This site on the DUF4177 domain-containing protein from Rhodobacterales posed two chemical problems at once. A binder had to cover a helix that mixed greasy side chains with an exposed glutamate, and also hold a neighboring loop rich in lysine, arginine and glycine.

Target: MSTWEYKVVPAPKKGTKVRGIKGPEERFAHTLETLMNEMGIIGWEFQRVEILPSLERSGLTGTTTEWRNILVFRRPRTEKN

Starting antibody Fv: VH: EVQLVESGGGLIQPGGSLRLSCAASGFTFSDYFMSWVRQAPGKGLEWVSVIINPDRINYADSVKGRFTISRDNSKNTLYLQMSSLRAEDTAVYYCARLWMKKLEYWGQGTMVTVSS VL: DIQMTQSPFTLSASVGDRVTITCRASQSLGSYHNWYQQKPGKAPKLLIYAIDNLESGVPSRFSGSESGTDFTLTISSLQPEDFATYYCQQYDNSRITFGQGTKVEIK

Structure prediction before any mutation:
């Protein structure tokens, strides 16, 4: 209980089309809900959303800052370590 | 680097039993759903079974009651236990990783031939 | 379990042609619809998911759309490497159904 395992996934950037769900806001919410529910089925508990900077290469010599939206999940670490 | 390798196929007589295995590597096996899909020679794809977790398993009607899907997360292995085999079960059997409602990665397949 | 009807069964076209493959699925709210490509002797490969999203590495000449119960895969300009069989697929309540397949032959 005092030891946690974490998993971080990129947030979906847009909703995907599913029968019977209309509008971009509802599709996006459904995509997030699907991800969270599938993560939950395999034992991951949603913790938070974060927005973090990432330095990325731009061309051969440049760099850019990419702001990444991520979802943070955790679950109890098992006896394996 | 995701790899799925099926094994256990072969020639078997009608009414026989056979167990297929799918060894997974290159990803955290326990974090994904798994499925079996088969393809008879010269024919299309036919879904066989999906295992989401031990309590959420589903089968195609054509195999329900004869086939059992299972997984051992400690061995990174998916199984398909086939019983009461029929000639129409002759096919290449693929295992596939299922996530976010799509079959993302597929193995090379293992051939099962049911013939006298 | 035939719940998906895919047409045409076989299609011959020339390099550069616009190719359209149609799949009619059983009606179900909340279902997901995907497309797979399979070359001879190879395992299927995910091409398009959730109607119109290209899987990573899939060329932009591939696109997907829907109208009512019909789902369409389009190749805007057929290339020699697009010779393959294409399958539509539905995911609904942990059940998976494939269309019969469309074999695309290049003249």
């Amino acid at each position: 209980m005092s030891t946690w395992e974490y998993k971080v996934v990129p947030a979906p950037k847009k909703g995907t089309k599913v029968r019977g769900i209309k509008g971009p806001e509802e599709r996006f919410a459904h995509t997030l809900e699907t991800l969270m529910n599938e993560m939950g089925i395999i034992g991951w508990e949603f913790q938070r959303v974060e927005i973090l900077p990432s330095l990325e290469r731009s061309g051969l010599t440049g760099t850019t800052t990419e702001w990444r939206n991520i979802l943070v999940f955790r679950r109890p670490r098992t006896e394996k370590n | 680097e995701v790899q799925l390798v099926e094994s256990g196929g072969g020639l078997i007589q009608p009414g026989g039993s056979l167990r297929l295995s799918c060894a997974a590597s290159g990803f955290t096996f326990s974090d994904y759903f798994m499925s079996w899909v088969r393809q008879a020679p010269g024919k299309g794809l036919e879904w066989v079974s999906v295992i989401i977790n031990p309590d959420r398993i589903n089968y195609a009607d054509s195999v329900k009651g004869r086939f059992t899907i299972s997984r051992d997360n400690s061995k990174n292995t998916l199984y398909l236990q086939m019983s009461s085999l029929r000639a129409e079960d002759t096919a290449v059997y693929y295992c596939a990783r299922l996530w976010m409602k799509k079959l993302e990665y597929w193995g090379q397949g293992t051939m099962v031939t049911v013939s006298s | 379990d035939i719940q998906m009807t895919q047409s045409p069964f076989t299609l011959s076209a020339s390099v550069g042609d616009r190719v359209t493959i149609t799949c009619r699925a059983s009606q179900s709210l909340g279902s997901y619809h995907n497309w797979y490509q399979q070359k001879p002797g190879k395992a299927p490969k995910l091409l398009i998911y959730a109607i119109d999203n290209l899987e990573s590495g899939v060329p932009s000449r591939f696109s997907g759309s829907e109208s009512g119960t019909d789902f369409t895969l389009t190749i805007s300009s057929l290339q020699p490497e697009d010779f393959a069989t294409y399958y539509c697929q539905q995911y609904d309540n942990s059940r998976i159904t494939f269309g019969q397949g469309t074999k695309v032959e290049i003249k």

Every complex described here was modeled, and every binding outcome is a prediction from those models, not a measurement. Numbering runs sequentially along each chain. Binder residues carry VH or VL, and unprefixed residues belong to the target.

At the start, VH lay against helix residues T34 to I42, with VH D31 reaching K7 and R75 on the strands, while VL followed the loop from T16 to R19. Each variant was built on the template, the best design up to that point.

## VH S30G and VL Y32F

VH S30G with VL Y32F was predicted to be unfavorable. VL Y32 had hydrogen-bonded to target H30 and T34; phenylalanine, lacking the hydroxyl, only packed against V18 and H30. VH position 30 was peripheral either way, so the hydroxyl seemed the likelier cause, though it was not tested alone.

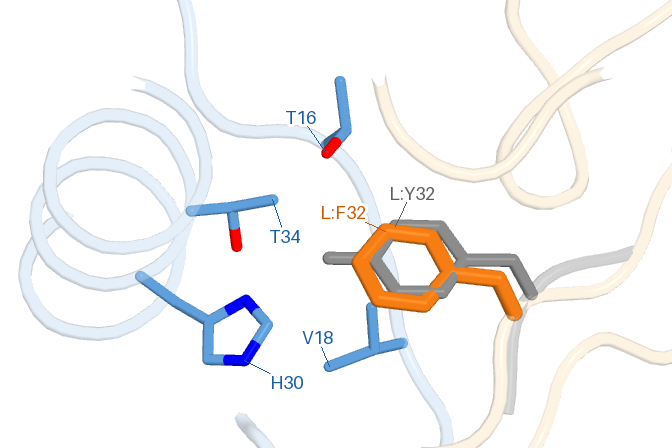
VL Y32F near T16, V18, H30 and T34, with the old side chain gray, the new one orange and target residues blue. Only one of the repeated predictions is pictured each time, with dashes for its possible hydrogen bonds; the text counts only contacts that most of the models share.

## VH R56A and VH K101H

The VH R56A, VH K101H variant was predicted to bind far worse, and yielded no reliable pose. VH R56 had rested on I41, and VH K101 had formed a salt bridge with E38. Histidine is shorter and mostly neutral, a poor stand-in for lysine, but either substitution could have contributed.

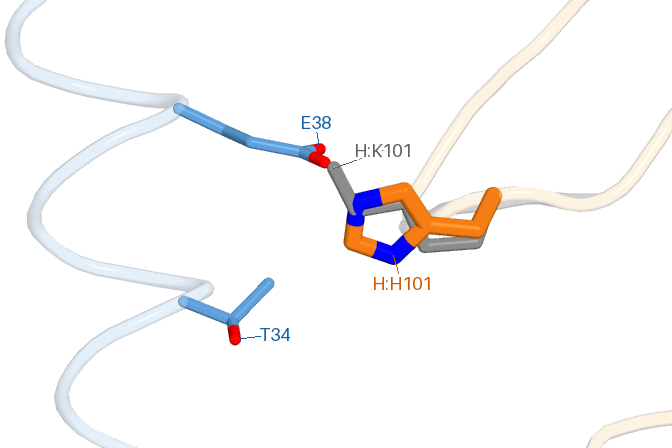
VH K101H with target T34 and E38.

## VH F33L

If tested, VH F33L should fall far behind the template. The phenylalanine had spanned E38, I41 and I42, whereas leucine kept no stable contact. Hydrophobicity alone was evidently not enough for this stretch of helix.

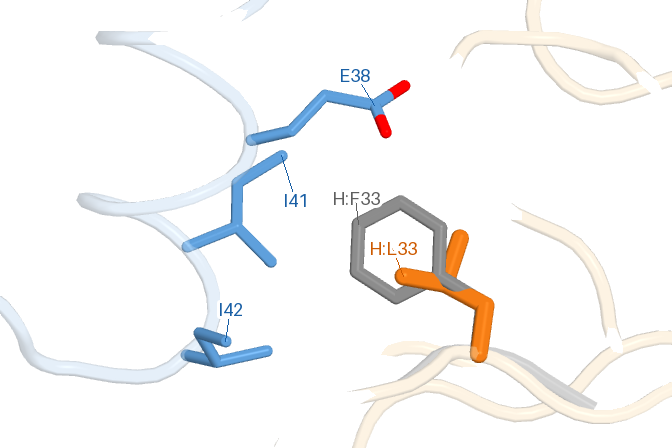
VH F33L with target E38, I41 and I42.

## VH K101A and VL S31T

Combining VH K101A with VL S31T was strongly unfavorable in the model, which could not place the binder with confidence. Alanine removed the charge that paired with E38. Threonine added a branch where VL S31 had made a main-chain hydrogen bond with R19. Both halves of the interface may have suffered.

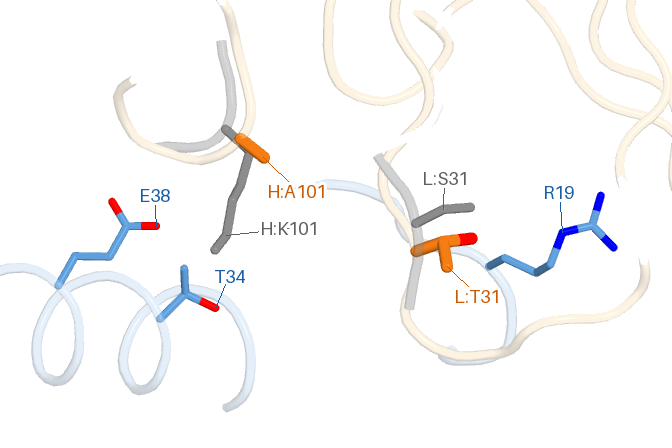
VL S31T and VH K101A with target R19, T34 and E38.

## VL I51W

The VL I51W variant was predicted to bind worse. Isoleucine had packed on K17, and tryptophan extended that to V18 and R19. However, the main-chain bonds from VL G30 and VL S31 to R19 disappeared, as did the VL Y32 bond to T34. The indole probably gained its surface by disturbing the close fit between the loops.

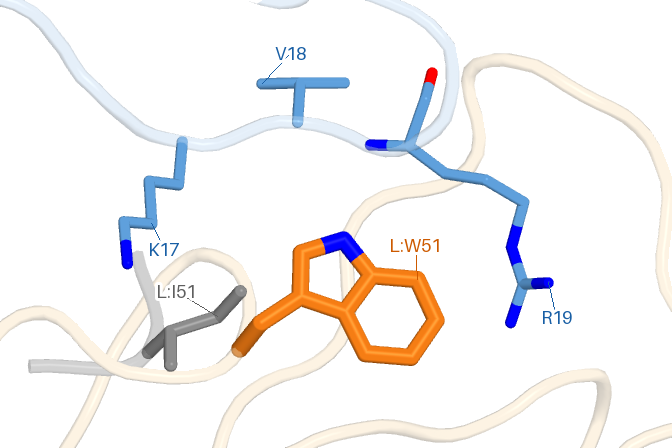
VL I51W with target K17, V18 and R19.

## VL G30P

VL G30P was expected to come out ahead, and it became the template. Proline only brushed V18 and R19, giving up glycine's main-chain bond to R19. The bonds from VL G68 to R19 and VL Y32 to T34 also went, while VL L29 settled onto R19 and G20. Proline restricts the backbone, and may have held CDR-L1 in a shape that favored this packing.

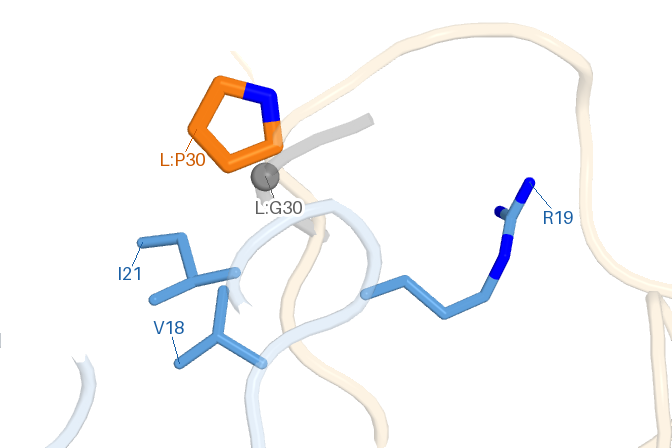
VL G30P with target V18, R19 and I21.

## VH M100L and VL S31W

VH M100L plus VL S31W was computed to be highly unfavorable, leaving no trustworthy pose. VH M100 had lain on T34 and L35, its backbone bonded to E38, and VL S31 had sat against the R19 backbone. Branching at the first site or bulk at the second could have spoiled the fit.

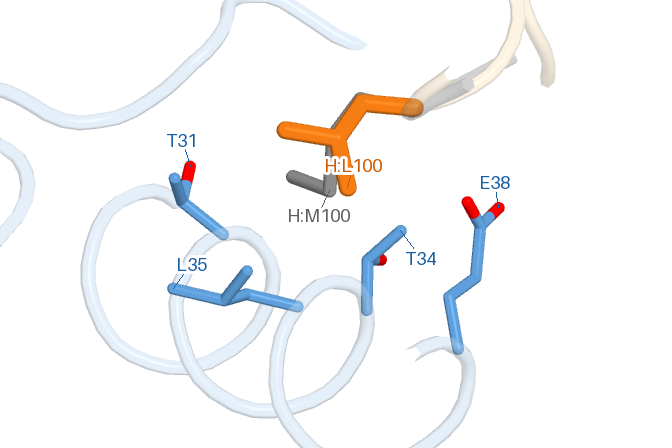
VH M100L with target T31, T34, L35 and E38.

## VH F33M

The VH F33M variant was predicted to bind much more weakly. Methionine still reached E38 but lost I41 and I42. Together with the leucine result, this suggested that the two isoleucines needed the broad, rigid face of a ring.

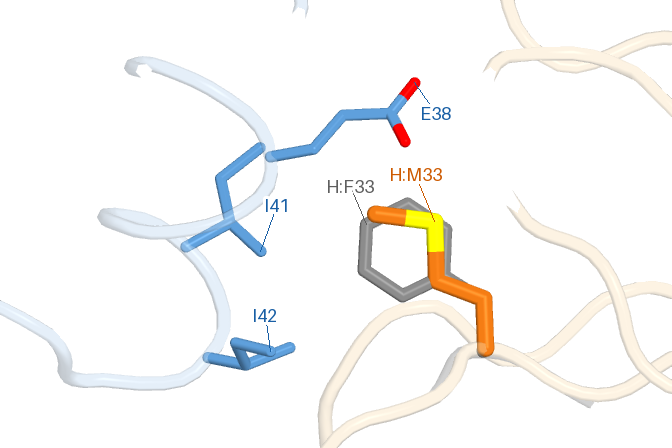
VH F33M with target E38, I41 and I42.

## VL S31E and VL I51Q

A test of VL S31E with VL I51Q should put it well behind the template. Glutamate lost serine's main-chain bond to R19, and glutamine barely reached K17, where isoleucine had packed. Farther off, the salt bridge from VH K101 to E38 broke. Adding an acid near a basic loop was no guarantee of an ion pair.

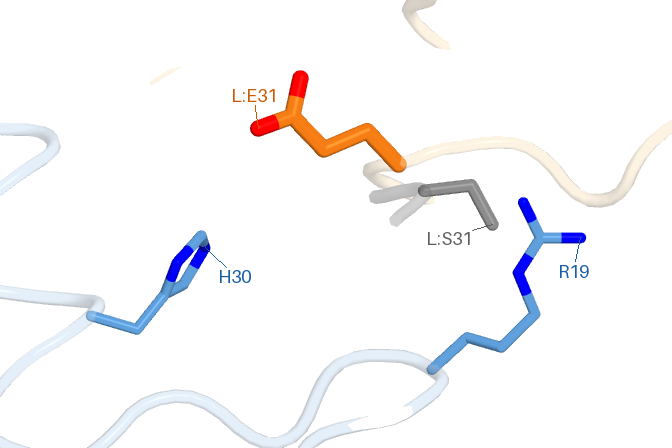
VL S31E with target R19 and H30.

## VH R56Q and VL L29D

VH R56Q with VL L29D was predicted to be favorable, and both were carried forward. VH R56 no longer had a stable contact, and glutamine only grazed I41. Nearby, VH N53 traded a hydrogen bond to the I41 backbone for packing. The aspartate lay on R19 and G20 as leucine had. Both substitutions made the binder less positive, which may have suited the basic loop, although no new salt bridge appeared.

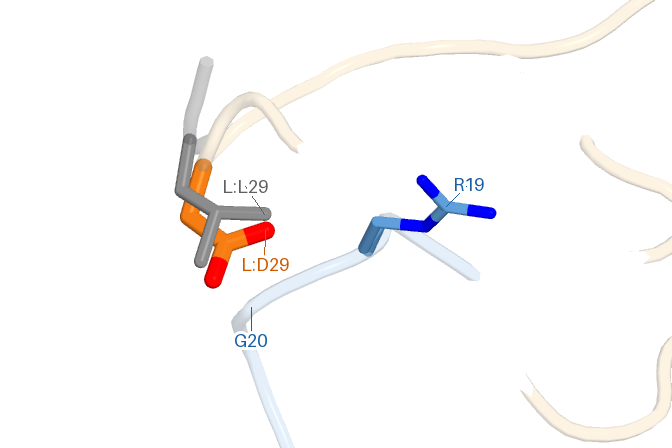
VL L29D with target R19 and G20.

## VL S28Y and VL D52E

The VL S28Y, VL D52E variant was predicted to bind far worse. Tyrosine packed on R19, which serine had hardly reached, but VL D29 lost its hold on R19 and G20. Glutamate stayed against K17 without aspartate's salt bridge, suggesting that this ion pair depended on side-chain length as well as charge.

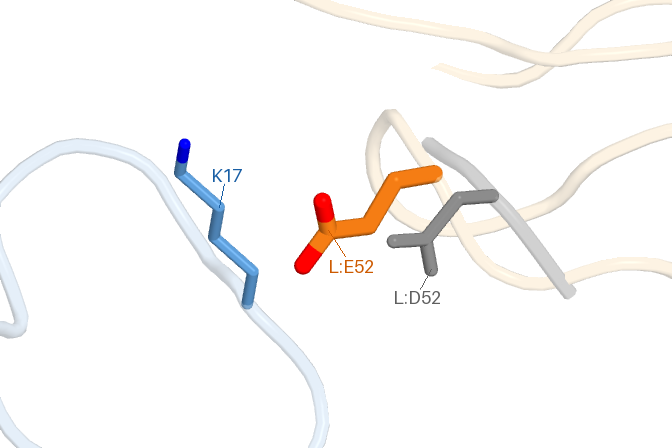
VL D52E with target K17.

## VH I52F and VL D29E

If tested, VH I52F with VL D29E should finish ahead, and this pair gave the next template. Phenylalanine only skimmed I41 and I42, where isoleucine had packed on I41, but VH N53 regained its bond to the I41 backbone. Glutamate kept the packing on R19 and G20. The restored bond may have helped, though neither substitution could be credited alone.

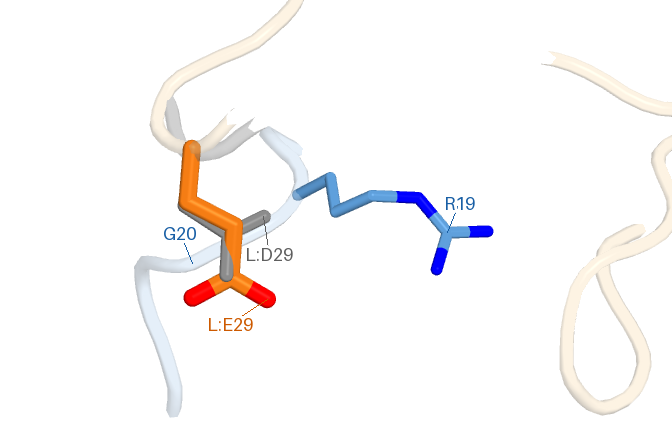
VL D29E with target R19 and G20.

## VH F52V and VH M100I

The prediction for VH F52V with VH M100I was strongly unfavorable. Valine packed on I41 more than phenylalanine had, while VH N53 stopped doing so. Isoleucine kept L35 and the backbone bond to E38, but its packing shifted from T34 to E38. A shorter, branched chain seemed unable to follow methionine's path along the helix.

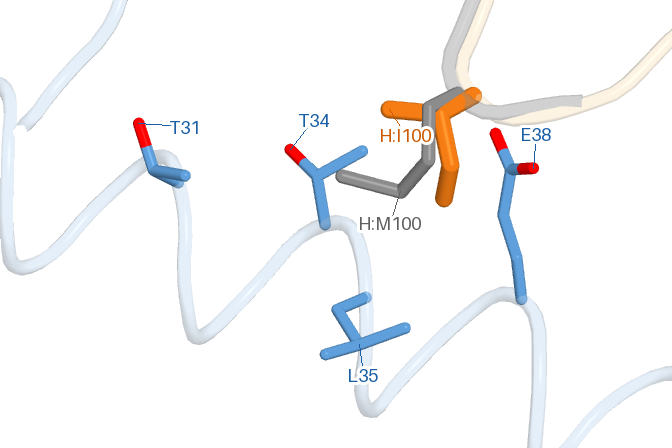
VH M100I with target T31, T34, L35 and E38.

## VH M100T and VL S31Y

The VH M100T, VL S31Y variant was expected to bind much worse. Threonine retained the backbone bond to E38 but packed on neither T34 nor L35. Tyrosine preserved the main-chain bond to R19 and packed there, as VL E29 lost that contact. New contacts from VH W99 to L35 and VL Y32 to T34 apparently did not compensate.

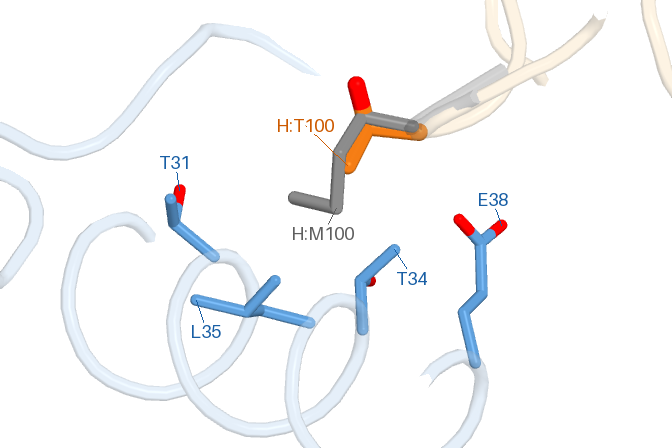
VH M100T with target T31, T34, L35 and E38.

## VH M100I and VL D52Y

VH M100I paired with VL D52Y should trail the template by a wide margin. Isoleucine again missed T34, and tyrosine lay on K17 with no charge to pair with it. VH K101 also lost T34 and its salt bridge to E38. A new bond from VL N53 to the K17 backbone was probably a poor return for two ion pairs.

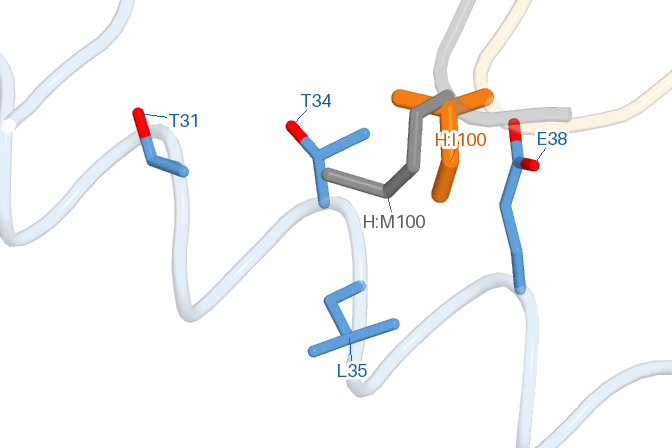
VH M100I with target T31, T34, L35 and E38.

## VL S28F

VL S28F had essentially no predicted effect, and the template stayed. Like serine, phenylalanine made only glancing contact with R19, so the added ring had little to work against.

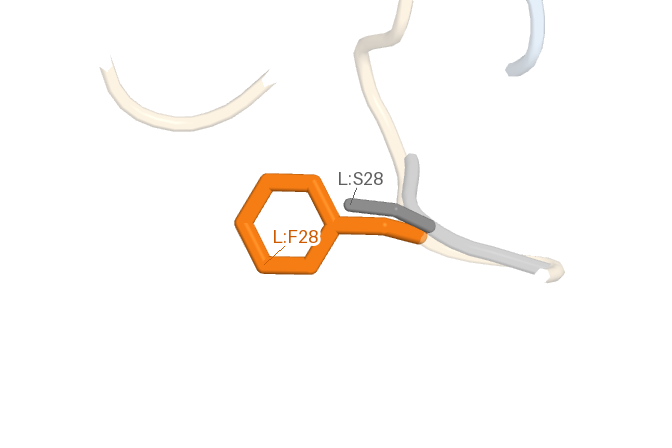
VL S28F, with no target residue close enough to be drawn.

## VH Y32E and VL P30R

The VH Y32E, VL P30R variant was predicted to bind far worse. Glutamate lost tyrosine's light contact with I42, and packing also went from VH D31 on K7, VH W99 on I42 and VH K101 on T34. Arginine reached I21, and VL Y32 regained its bond to T34. Still, arginine gave up proline's rigidity and brought positive charge toward a basic loop, so either substitution could have been costly.

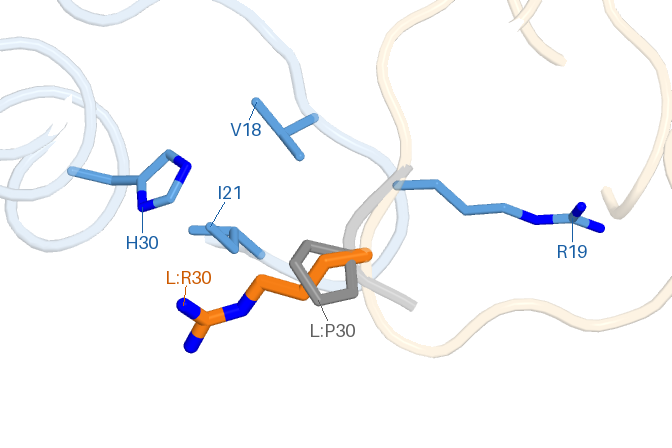
VL P30R with target V18, R19, I21 and H30.

## VL Q27W

If tested, VL Q27W should come out about level with the template, and it was not kept. Tryptophan packed on R19, which glutamine had only grazed, but extra contact at this edge brought no apparent gain.

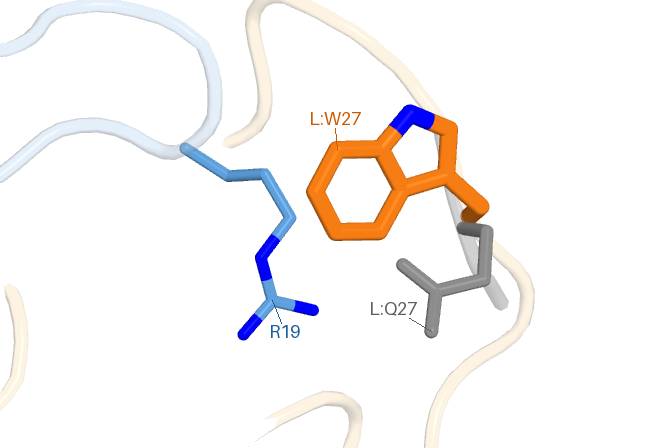
VL Q27W with target R19.

## What the target wanted

The best design came from the VH I52F, VL D29E variant. It differed from the start by VH I52F, VH R56Q, VL L29E and VL G30P, and was predicted to bind far better, with a confidently modeled interface.

Final design: VH: EVQLVESGGGLIQPGGSLRLSCAASGFTFSDYFMSWVRQAPGKGLEWVSVIFNPDQINYADSVKGRFTISRDNSKNTLYLQMSSLRAEDTAVYYCARLWMKKLEYWGQGTMVTVSS VL: DIQMTQSPFTLSASVGDRVTITCRASQSEPSYHNWYQQKPGKAPKLLIYAIDNLESGVPSRFSGSESGTDFTLTISSLQPEDFATYYCQQYDNSRITFGQGTKVEIK

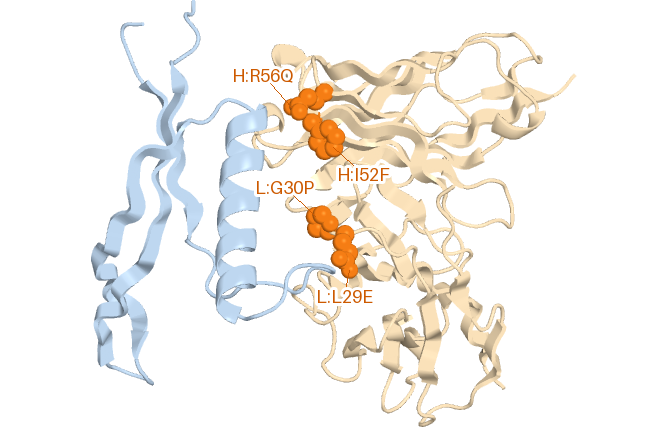
The whole final complex, with the target pale blue, the binder pale orange and side chains that differ from the start as orange spheres.

On the helix, the predictions favored an aromatic ring at VH 33 over E38, I41 and I42, a long unbranched methionine at VH 100 over T34 and L35, and lysine at VH 101 against E38. Only the first was established by single substitutions. VH W99 covered E38, M39 and I42, VH N53 bonded to the I41 backbone, and VH D31 paired with K7 and R75, though none of these was varied.

Along the basic loop, the predictions favored proline at VL 30, a small serine at VL 31 against the R19 backbone, a compact hydrophobe at VL 51 and aspartate at VL 52 against K17. The best designs also had an acid at VL 29 over R19 and G20, and kept the VL Y32 hydroxyl bonded to H30.

The models argued against aliphatic replacements for VH F33, branched residues at VH 100, loss of the salt bridges to E38 and K17, and bulk that disturbed the backbone pairing with R19. Large aromatics at VL 27 and VL 28, tried singly, were tolerated but offered no predicted benefit.